# Nanobody mutations against a Katanobacteria ATP-cone protein

The target is an ATP-cone domain-containing protein from Katanobacteria.

Target sequence: MIIVKRKGHTEEYNPQKLYASVYAACLSAGESEEKAEEAAEAVTGQLTPWIREQEEVSSGAIARQAMAALTKRSPKAAFLYENHRDLS

Starting nanobody, numbered sequentially rather than by an antibody scheme: QVQLQESGGGLVQAGGSLRLSCAASGRTSSIFAMGWFRQAPGKEREFVAAVLWDIGITYYADSVKGRFTISRDNAKNTVFLQMNSLKPEDTAVYYCAGSTRQSPMRRASTYDYWGKGTQVTVSS

Computed backbone of the complex, before any changes:
């Protein structure tokens, strides 16, 4: 399955990148490393099945789903996530 | 399955350095993260460092930040732990661990594969 980046560039989905982006957003929100790991596991686990069902998905769509999943855990991390998703 | 083999442990004076290696073999393409843990006598196994296998992003326990560096050579399926400015409290058996799941990297219970460990002893 393919992630379409903002300039039409494509890459294969790698859950490690999503994990790392969620982790960084949680740390930026002031959460402990332990909570950041829990959030990264949860968000990546929730989104990966949905991503793998798609023939193609934009990085923007993934970011919106990640922010939605984060909102109940950490609204501040969800807000900050946009700034970290480009760390690919 | 994945097999892990540590090397590089030994005896060193406080302030010294050691470099540990962990060679991975078998189904290494399934690795999500590799990590180092350590266990001193009478204590629980403690997280030291981890690396996300494909993208190389690293994580450290607070007690080793600035002194230890985890790195990987994916072409050789090898993970390293460079340990500088060693202290007597770093004395432990150091274990290499591998996970195939997107699980918390600081928890030993989430790692699927373990090496047999290598002793590091730091003398005063």
């Amino acid at each position: 399955m393919i992630i379409v980046k903002r300039k039409g560039h494509t890459e294969e989905y790698n859950p490690q990148k999503l994990y790392a982006s969620v982790y960084a957003a949680c740390l930026s929100a002031g959460e402990s490393e332990e909570k950041a790991e829990e959030a990264a596991e949860a968000v990546t686990g929730q989104l990966t099945p949905w991503i793998r069902e798609q023939e193609e998905v934009s990085s923007g769509a993934i970011a919106r789903q990640a922010m939605a999943a984060l909102t109940k855990r950490s609204p501040k991390a969800a807000f900050l996530y946009e700034n970290h998703r480009d760390l690919s | 399955q994945v097999q892990l083999q540590e090397s590089g442990g030994g005896l060193v004076q406080a302030g010294g350095s050691l470099r540990l290696s962990c060679a991975a073999s078998g189904r290494t393409s399934s690795i999500f993260a590799m990590g180092w843990f350590r266990q001193a006598p009478g204590k629980e196994r403690e997280f030291v460092a981890a690396v996300l296998w494909d993208i190389g992003i690293t994580y450290y326990a607070d007690s080793v930040k600035g002194r230890f560096t985890i790195s990987r050579d994916n072409a050789k399926n090898t993970v390293f732990l460079q340990m500088n400015s060693l202290k007597p409290e770093d004395t432990a058996v150091y274990y290499c661990a591998g996970s195939t799941r997107q699980s918390p990297m600081r928890r030993a219970s989430t790692y699927d594969y373990w090496g047999k460990g290598t002793q590091v002893t730091v003398s005063s």

Every structure and binding outcome here is a computer prediction, not a measurement.

## CDR2 and the target's Gln16

Round 1 makes D54L in the binder's CDR2. Asp54 hydrogen-bonds to the target's Asn14 and Gln16, with packing and a backbone hydrogen bond at Gln16 too. Does D54L reduce predicted affinity?

Result: Yes, it seems to fall sharply, and no reliable complex emerges. Leucine's side chain cannot form hydrogen bonds, so it probably leaves two target amides without a partner.

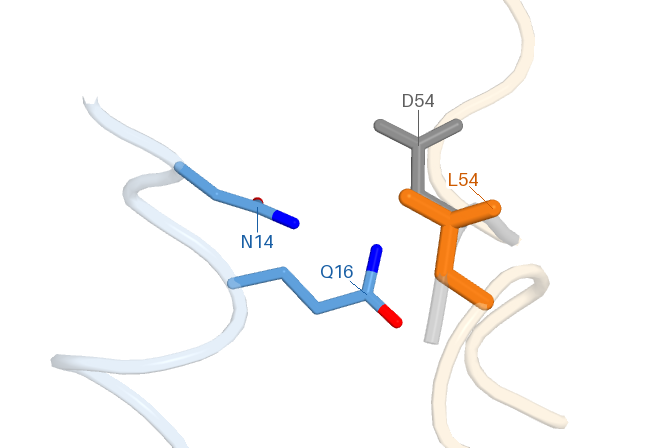
D54L beside the target's Asn14 and Gln16, with the old side chain gray, the new one orange and target residues blue. Throughout, dashed lines are the polar contacts of just the one model drawn; a bond that most other predictions lack is treated as absent in the text.

Round 2 tries I55S/Y59S. Ile55 rests against the target's Gln16 and Lys17 and makes a backbone hydrogen bond to Gln16, while Tyr59 leans on the target's Tyr23. Is this variant predicted to bind more tightly than the current lead, the starting design?

Result: No, far less tightly, with no dependable placement. Two small serines likely give up too much packing surface, though their effects cannot be separated.

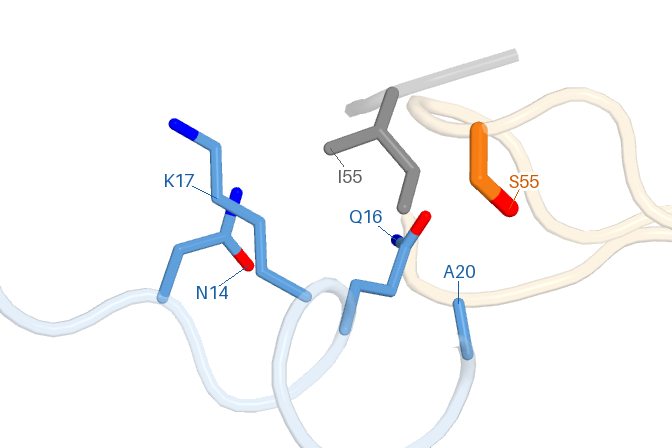
I55S with the target's Asn14, Gln16, Lys17 and Ala20.

## CDR3 and the target's glutamates

Round 3 pairs F32M/R106S. In CDR1, Phe32 covers the target's Pro15, Gln16 and Tyr19, with a backbone hydrogen bond to Gln16. In CDR3, Arg106 lies along the target's Glu33 and Glu37, forming a salt bridge with the first and a backbone hydrogen bond with the second. True or false: this variant would outperform the current lead in modelled binding?

Result: False, it would fall far short, and its position is uncertain. Losing the ring, the charge or both could be responsible.

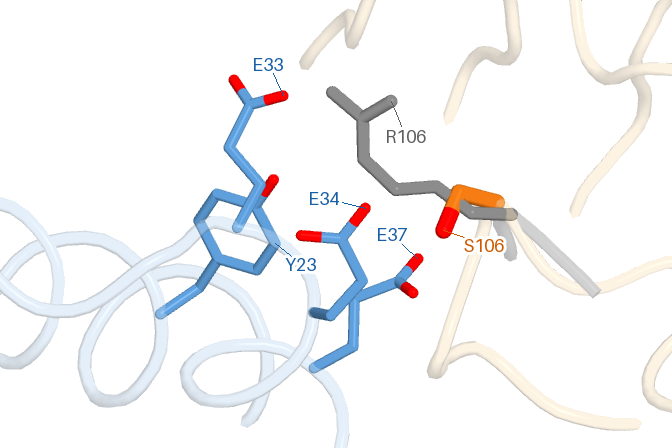
R106S laid onto the earlier design's pose, near the target's Tyr23, Glu33, Glu34 and Glu37.

Round 4 makes R106Q alone, replacing the binder's salt-bridge partner for Glu33. Would you expect a stronger or weaker binder?

Result: Much weaker in the prediction, with no convincing pose. Glutamine is polar but shorter and neutral, suggesting that this acidic surface needs arginine's reach and charge.

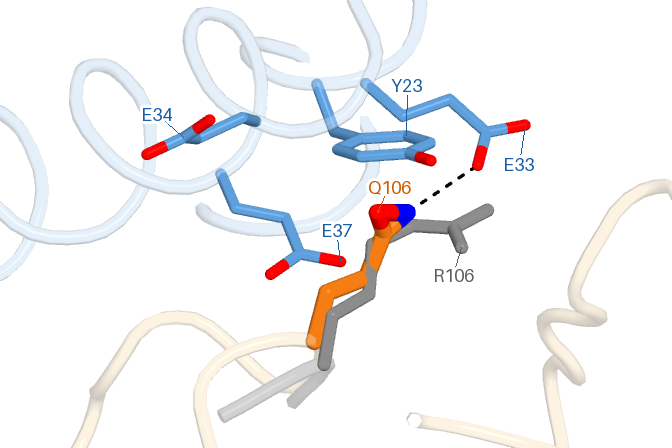
R106Q with the target's Tyr23, Glu33, Glu34 and Glu37.

Round 5 tests R106F/R107K, changing both Arg106 and its neighbor Arg107, which forms a salt bridge with the target's Glu38. Does the pair lower computed affinity?

Result: Yes, steeply, and the complex is unresolved. Lysine keeps the charge at 107, but phenylalanine sets a neutral ring among glutamates. Given round 4, losing Arg106 could be explanation enough.

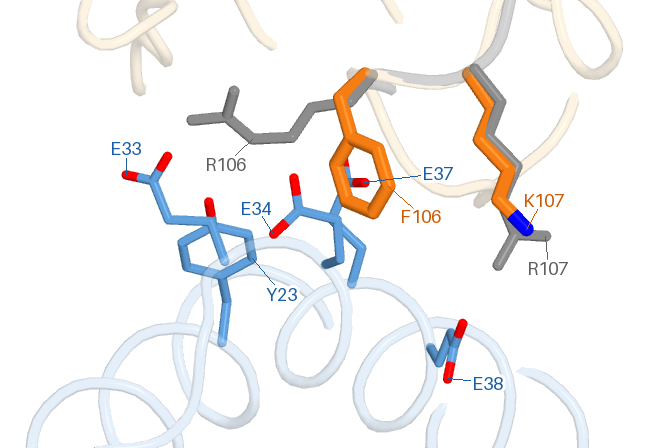
R106F/R107K laid onto the earlier design's pose, facing the target's Tyr23, Glu33, Glu34, Glu37 and Glu38.

## CDR1 and CDR2, from Asn14 to Tyr23

Round 6 combines D54E/I57L. Asp54 bonds to the target's Asn14 and Gln16, while Ile57 only grazes its Ala20. Does the variant bind more tightly than the current lead in the model?

Result: No, much less tightly, without a trustworthy pose. Glutamate keeps the charge, but its extra carbon may overshoot the hydrogen-bond partners. I57L could also contribute.

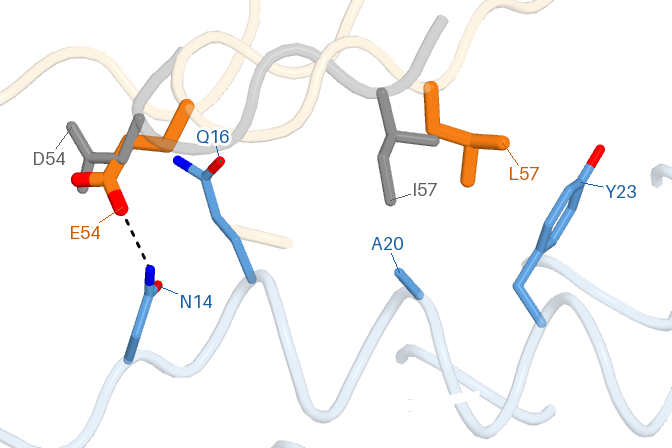
D54E/I57L with the target's Asn14, Gln16, Ala20 and Tyr23.

Round 7 makes F32I/R106F, replacing the ring against the target's Pro15, Gln16 and Tyr19 and the arginine paired with its Glu33. True or false: the variant is predicted to beat the current lead?

Result: False, it trails badly and finds no clear binding position. Every variant without Arg106 has done so, which leaves isoleucine's own effect unknown.

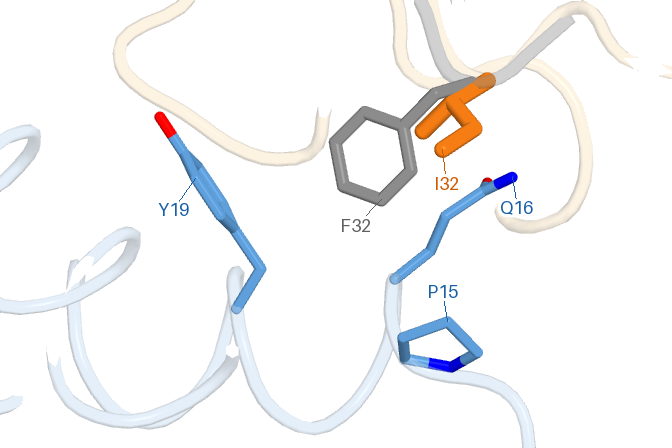
F32I laid onto the earlier design's pose, beside the target's Pro15, Gln16 and Tyr19.

Round 8 puts D54T in place of the aspartate that bonds to the target's Asn14 and Gln16. Would you call the modelled result a stronger or weaker binder?

Result: Far weaker, with no credible complex. Threonine can hydrogen-bond, so polarity alone appears insufficient. It lacks the charge, and its branch next to the backbone may fit poorly.

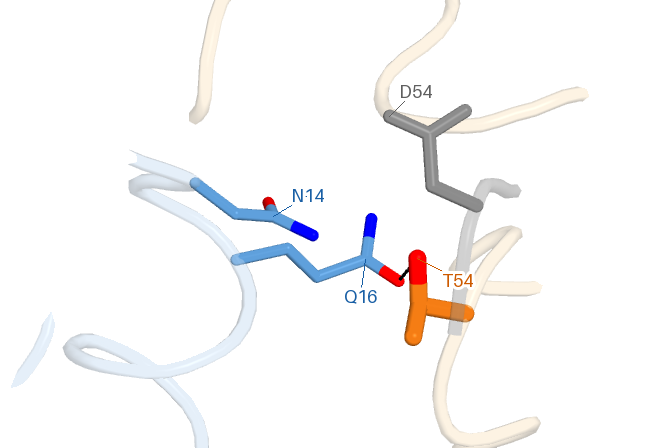
D54T beside the target's Asn14 and Gln16.

Round 9 tries Y59M, changing the binder's tyrosine that meets the target's Tyr23. Does it reduce predicted affinity?

Result: Yes, heavily, and the binder cannot be placed reliably. Flexible methionine probably makes a poor substitute for a flat ring against another aromatic.

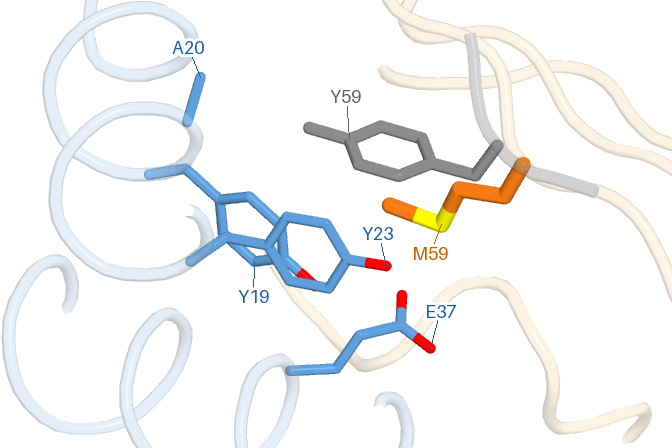
Y59M with the target's Tyr19, Ala20, Tyr23 and Glu37.

## The loops around Tyr19 and Glu37

Round 10 makes P104S/M105P in CDR3. Pro104 sits against the target's Glu37 and Glu41. Met105 contacts its Tyr19 and makes a backbone hydrogen bond to Glu37. Is tighter binding expected than with the current lead?

Result: No, the predicted binding is much looser, with no settled pose. Proline has no backbone NH to donate and may bend the loop, while serine offers little packing surface. Either could matter.

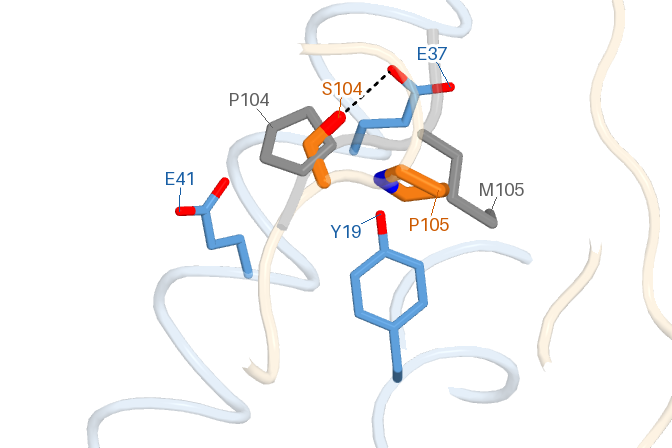
P104S/M105P near the target's Tyr19, Glu37 and Glu41.

Round 11 tests F32Y/W53L. Phe32 lies against the target's Pro15, Gln16 and Tyr19, and Trp53 makes a backbone hydrogen bond to Gln16. True or false: this variant would outperform the current lead in the prediction?

Result: False, it would underperform by a wide margin, and its placement is doubtful. The added hydroxyl may crowd the site, or tryptophan's bulk may be needed to support CDR2.

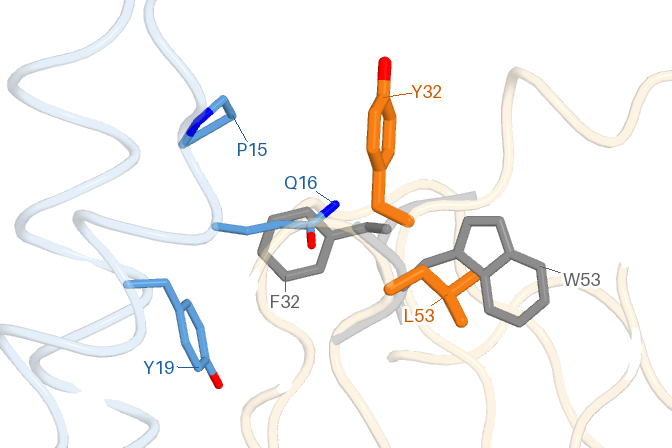
F32Y/W53L laid onto the earlier design's pose, by the target's Pro15, Gln16 and Tyr19.

Round 12 tries I31F/P104L. Ile31 just brushes the target's Gln16, and Pro104 sits against its Glu37 and Glu41. Would you expect a stronger or weaker binder?

Result: Much stronger in the prediction, and this becomes the current lead. Phe31 makes a backbone hydrogen bond to Gln16, and Leu104 reaches Glu38 as well as Glu37 and Glu41. The binder's Leu52 gains contact with Tyr19 and its Gln102 with Glu41, while Ile55 loses its backbone bond to Gln16.

Glutamate has a nonpolar stem beneath its charged tip, and leucine may cover those stems better than proline does. Still, neither mutation is tested alone, so the credit belongs to the pair.

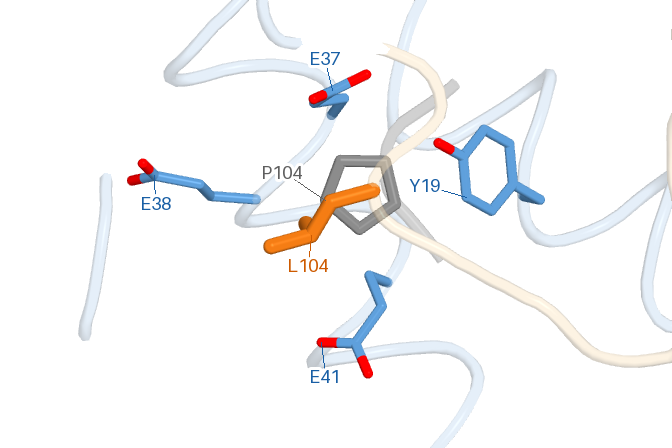
P104L with the target's Tyr19, Glu37, Glu38 and Glu41.

Round 13 adds I57W/M105W to the new lead. Ile57 has only a glancing contact with the target's Ala20, while Met105 touches its Tyr19 and bonds through the backbone to Glu37. Does this reduce computed affinity?

Result: Yes, it seems to drop severely, leaving no reliable pose. One or both tryptophans may be too large for the available space.

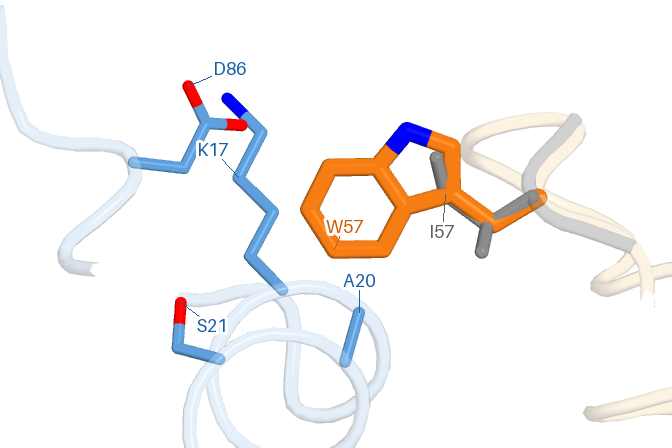
I57W laid onto the earlier design's pose, near the target's Lys17, Ala20, Ser21 and Asp86.

## The binder's aromatics at Tyr23 and Gln16

Round 14 makes Y59L, replacing the ring that rests on the target's Tyr23. Is the variant predicted to bind more tightly than the current lead?

Result: No, far less tightly, and the complex is ill defined. Alongside Y59M, this suggests that hydrophobicity is not enough and that tyrosine's ring, or perhaps its hydroxyl, matters.

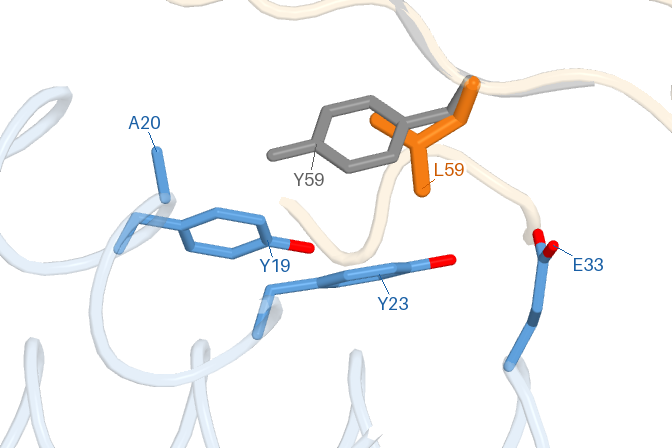
Y59L with the target's Tyr19, Ala20, Tyr23 and Glu33.

Round 15 combines W53Y/D54S. Both original residues make backbone hydrogen bonds to the target's Gln16. Asp54 also packs against it and uses its side chain to bond to Asn14 and Gln16. True or false: the variant would surpass the current lead in modelled binding?

Result: False, it would underperform, though less drastically than the other variants at 54. Tyr53 and Ser54 preserve those hydrogen bonds, but Ser54 no longer packs against Gln16. The binder's Phe32 loses its backbone bond to Gln16, and Gln102 loses contact with Tyr19 and Glu41. Serine may supply the bonding without filling the space, although W53Y could share the cost.

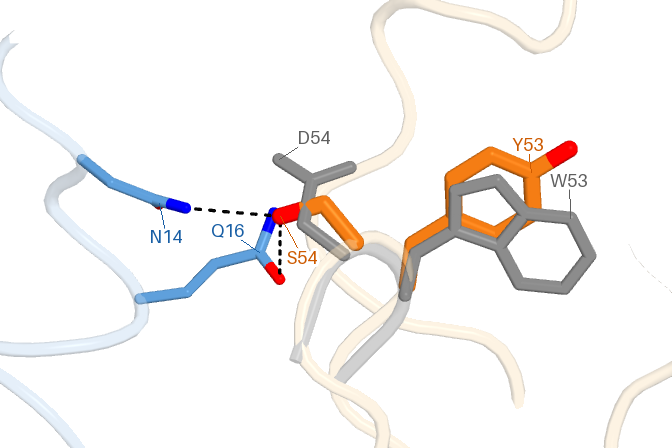
W53Y/D54S beside the target's Asn14 and Gln16.

Round 16 tests F32L alone, where the binder's ring spans the target's Pro15, Gln16 and Tyr19. Would you call the predicted binder stronger or weaker?

Result: Much weaker, with no convincing placement. This is the only isolated mutation at 32, and it suggests that leucine cannot replace a broad, flat ring against proline and tyrosine.

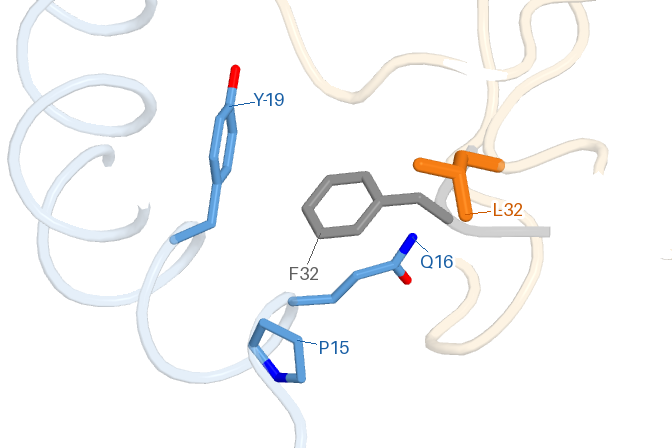
F32L with the target's Pro15, Gln16 and Tyr19.

## CDR3 beside Tyr19

Round 17 makes S103G. The binder's Ser103 forms a backbone hydrogen bond to the target's Tyr19. Does the mutation lower predicted affinity?

Result: Yes, greatly. Gly103 loses that bond and only skims Glu41. The binder's Ile55 regains its backbone bond to Gln16, Ile57 meets Tyr23 and Tyr59 meets Glu37. However, Phe31's backbone bond and Asp54's side-chain bond to Gln16 disappear, as does Phe32's contact with Pro15. Glycine's flexibility may loosen CDR3 and let the whole binder shift.

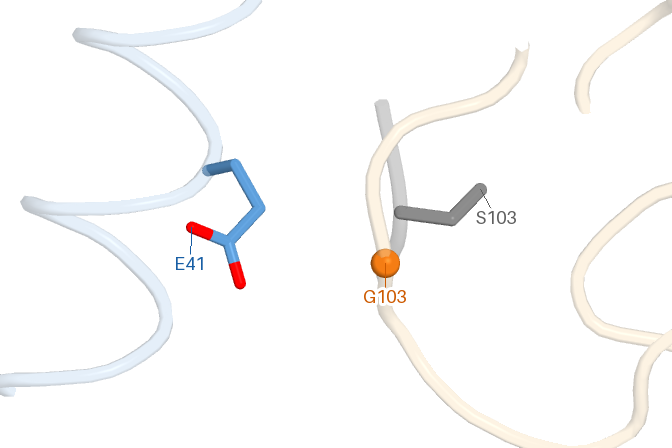
S103G near the target's Glu41.

Round 18 tries S103L at the same serine, with its backbone bond to the target's Tyr19. Is this variant expected to bind more tightly than the current lead?

Result: Yes, more tightly in the model, and it takes the lead. Leu103 keeps the backbone bond, and the gains come from its neighbors. Gln102 now touches the target's Gly45, Met105 reaches Tyr23, and Arg106 adds a salt bridge with Glu37. Leucine shows no new contact of its own, so it may help by steadying the loop, the reverse of glycine's apparent effect.

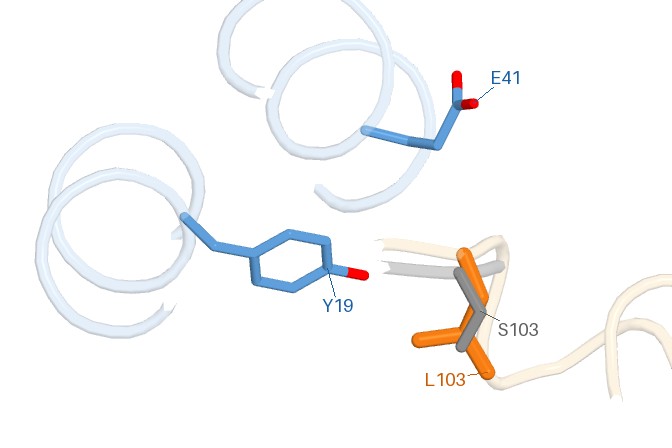
S103L with the target's Tyr19 and Glu41.

## The whole interface

The best design carries I31F/S103L/P104L. It is predicted to bind far better than the starting nanobody, with a confidently modelled interface.

Final sequence: QVQLQESGGGLVQAGGSLRLSCAASGRTSSFFAMGWFRQAPGKEREFVAAVLWDIGITYYADSVKGRFTISRDNAKNTVFLQMNSLKPEDTAVYYCAGSTRQLLMRRASTYDYWGKGTQVTVSS

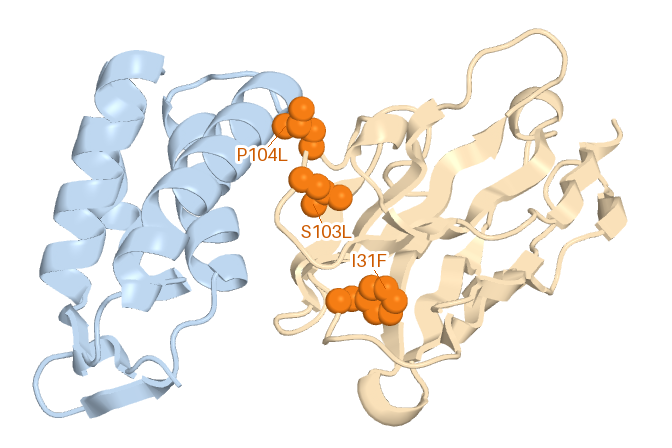
The final complex, with the target pale blue, the binder pale orange and the side chains that differ from the start as orange spheres.

Around the target's Asn14, Gln16 and Tyr19, the predictions favor a binder with aspartate at 54 for short hydrogen bonds and phenylalanine at 32 for flat packing. Against the target's Tyr23, they favor tyrosine at 59.

The target's acidic helix is best met by both charge and nonpolar surface. The binder's Arg106 pairs with Glu33 and Glu37, Arg107 pairs with Glu38, and Met105 spans Tyr19 and Tyr23. Leucine is favored at 103, and leucine at 104, lying across three glutamates, is favored in combination with Phe31.

The predictions argue against neutralizing Arg106, replacing Asp54, trading the rings at 32 or 59 for aliphatic side chains, or putting glycine at 103. Proline at 105 and tryptophans at 57 and 105 also look risky, though they appear only in double mutants.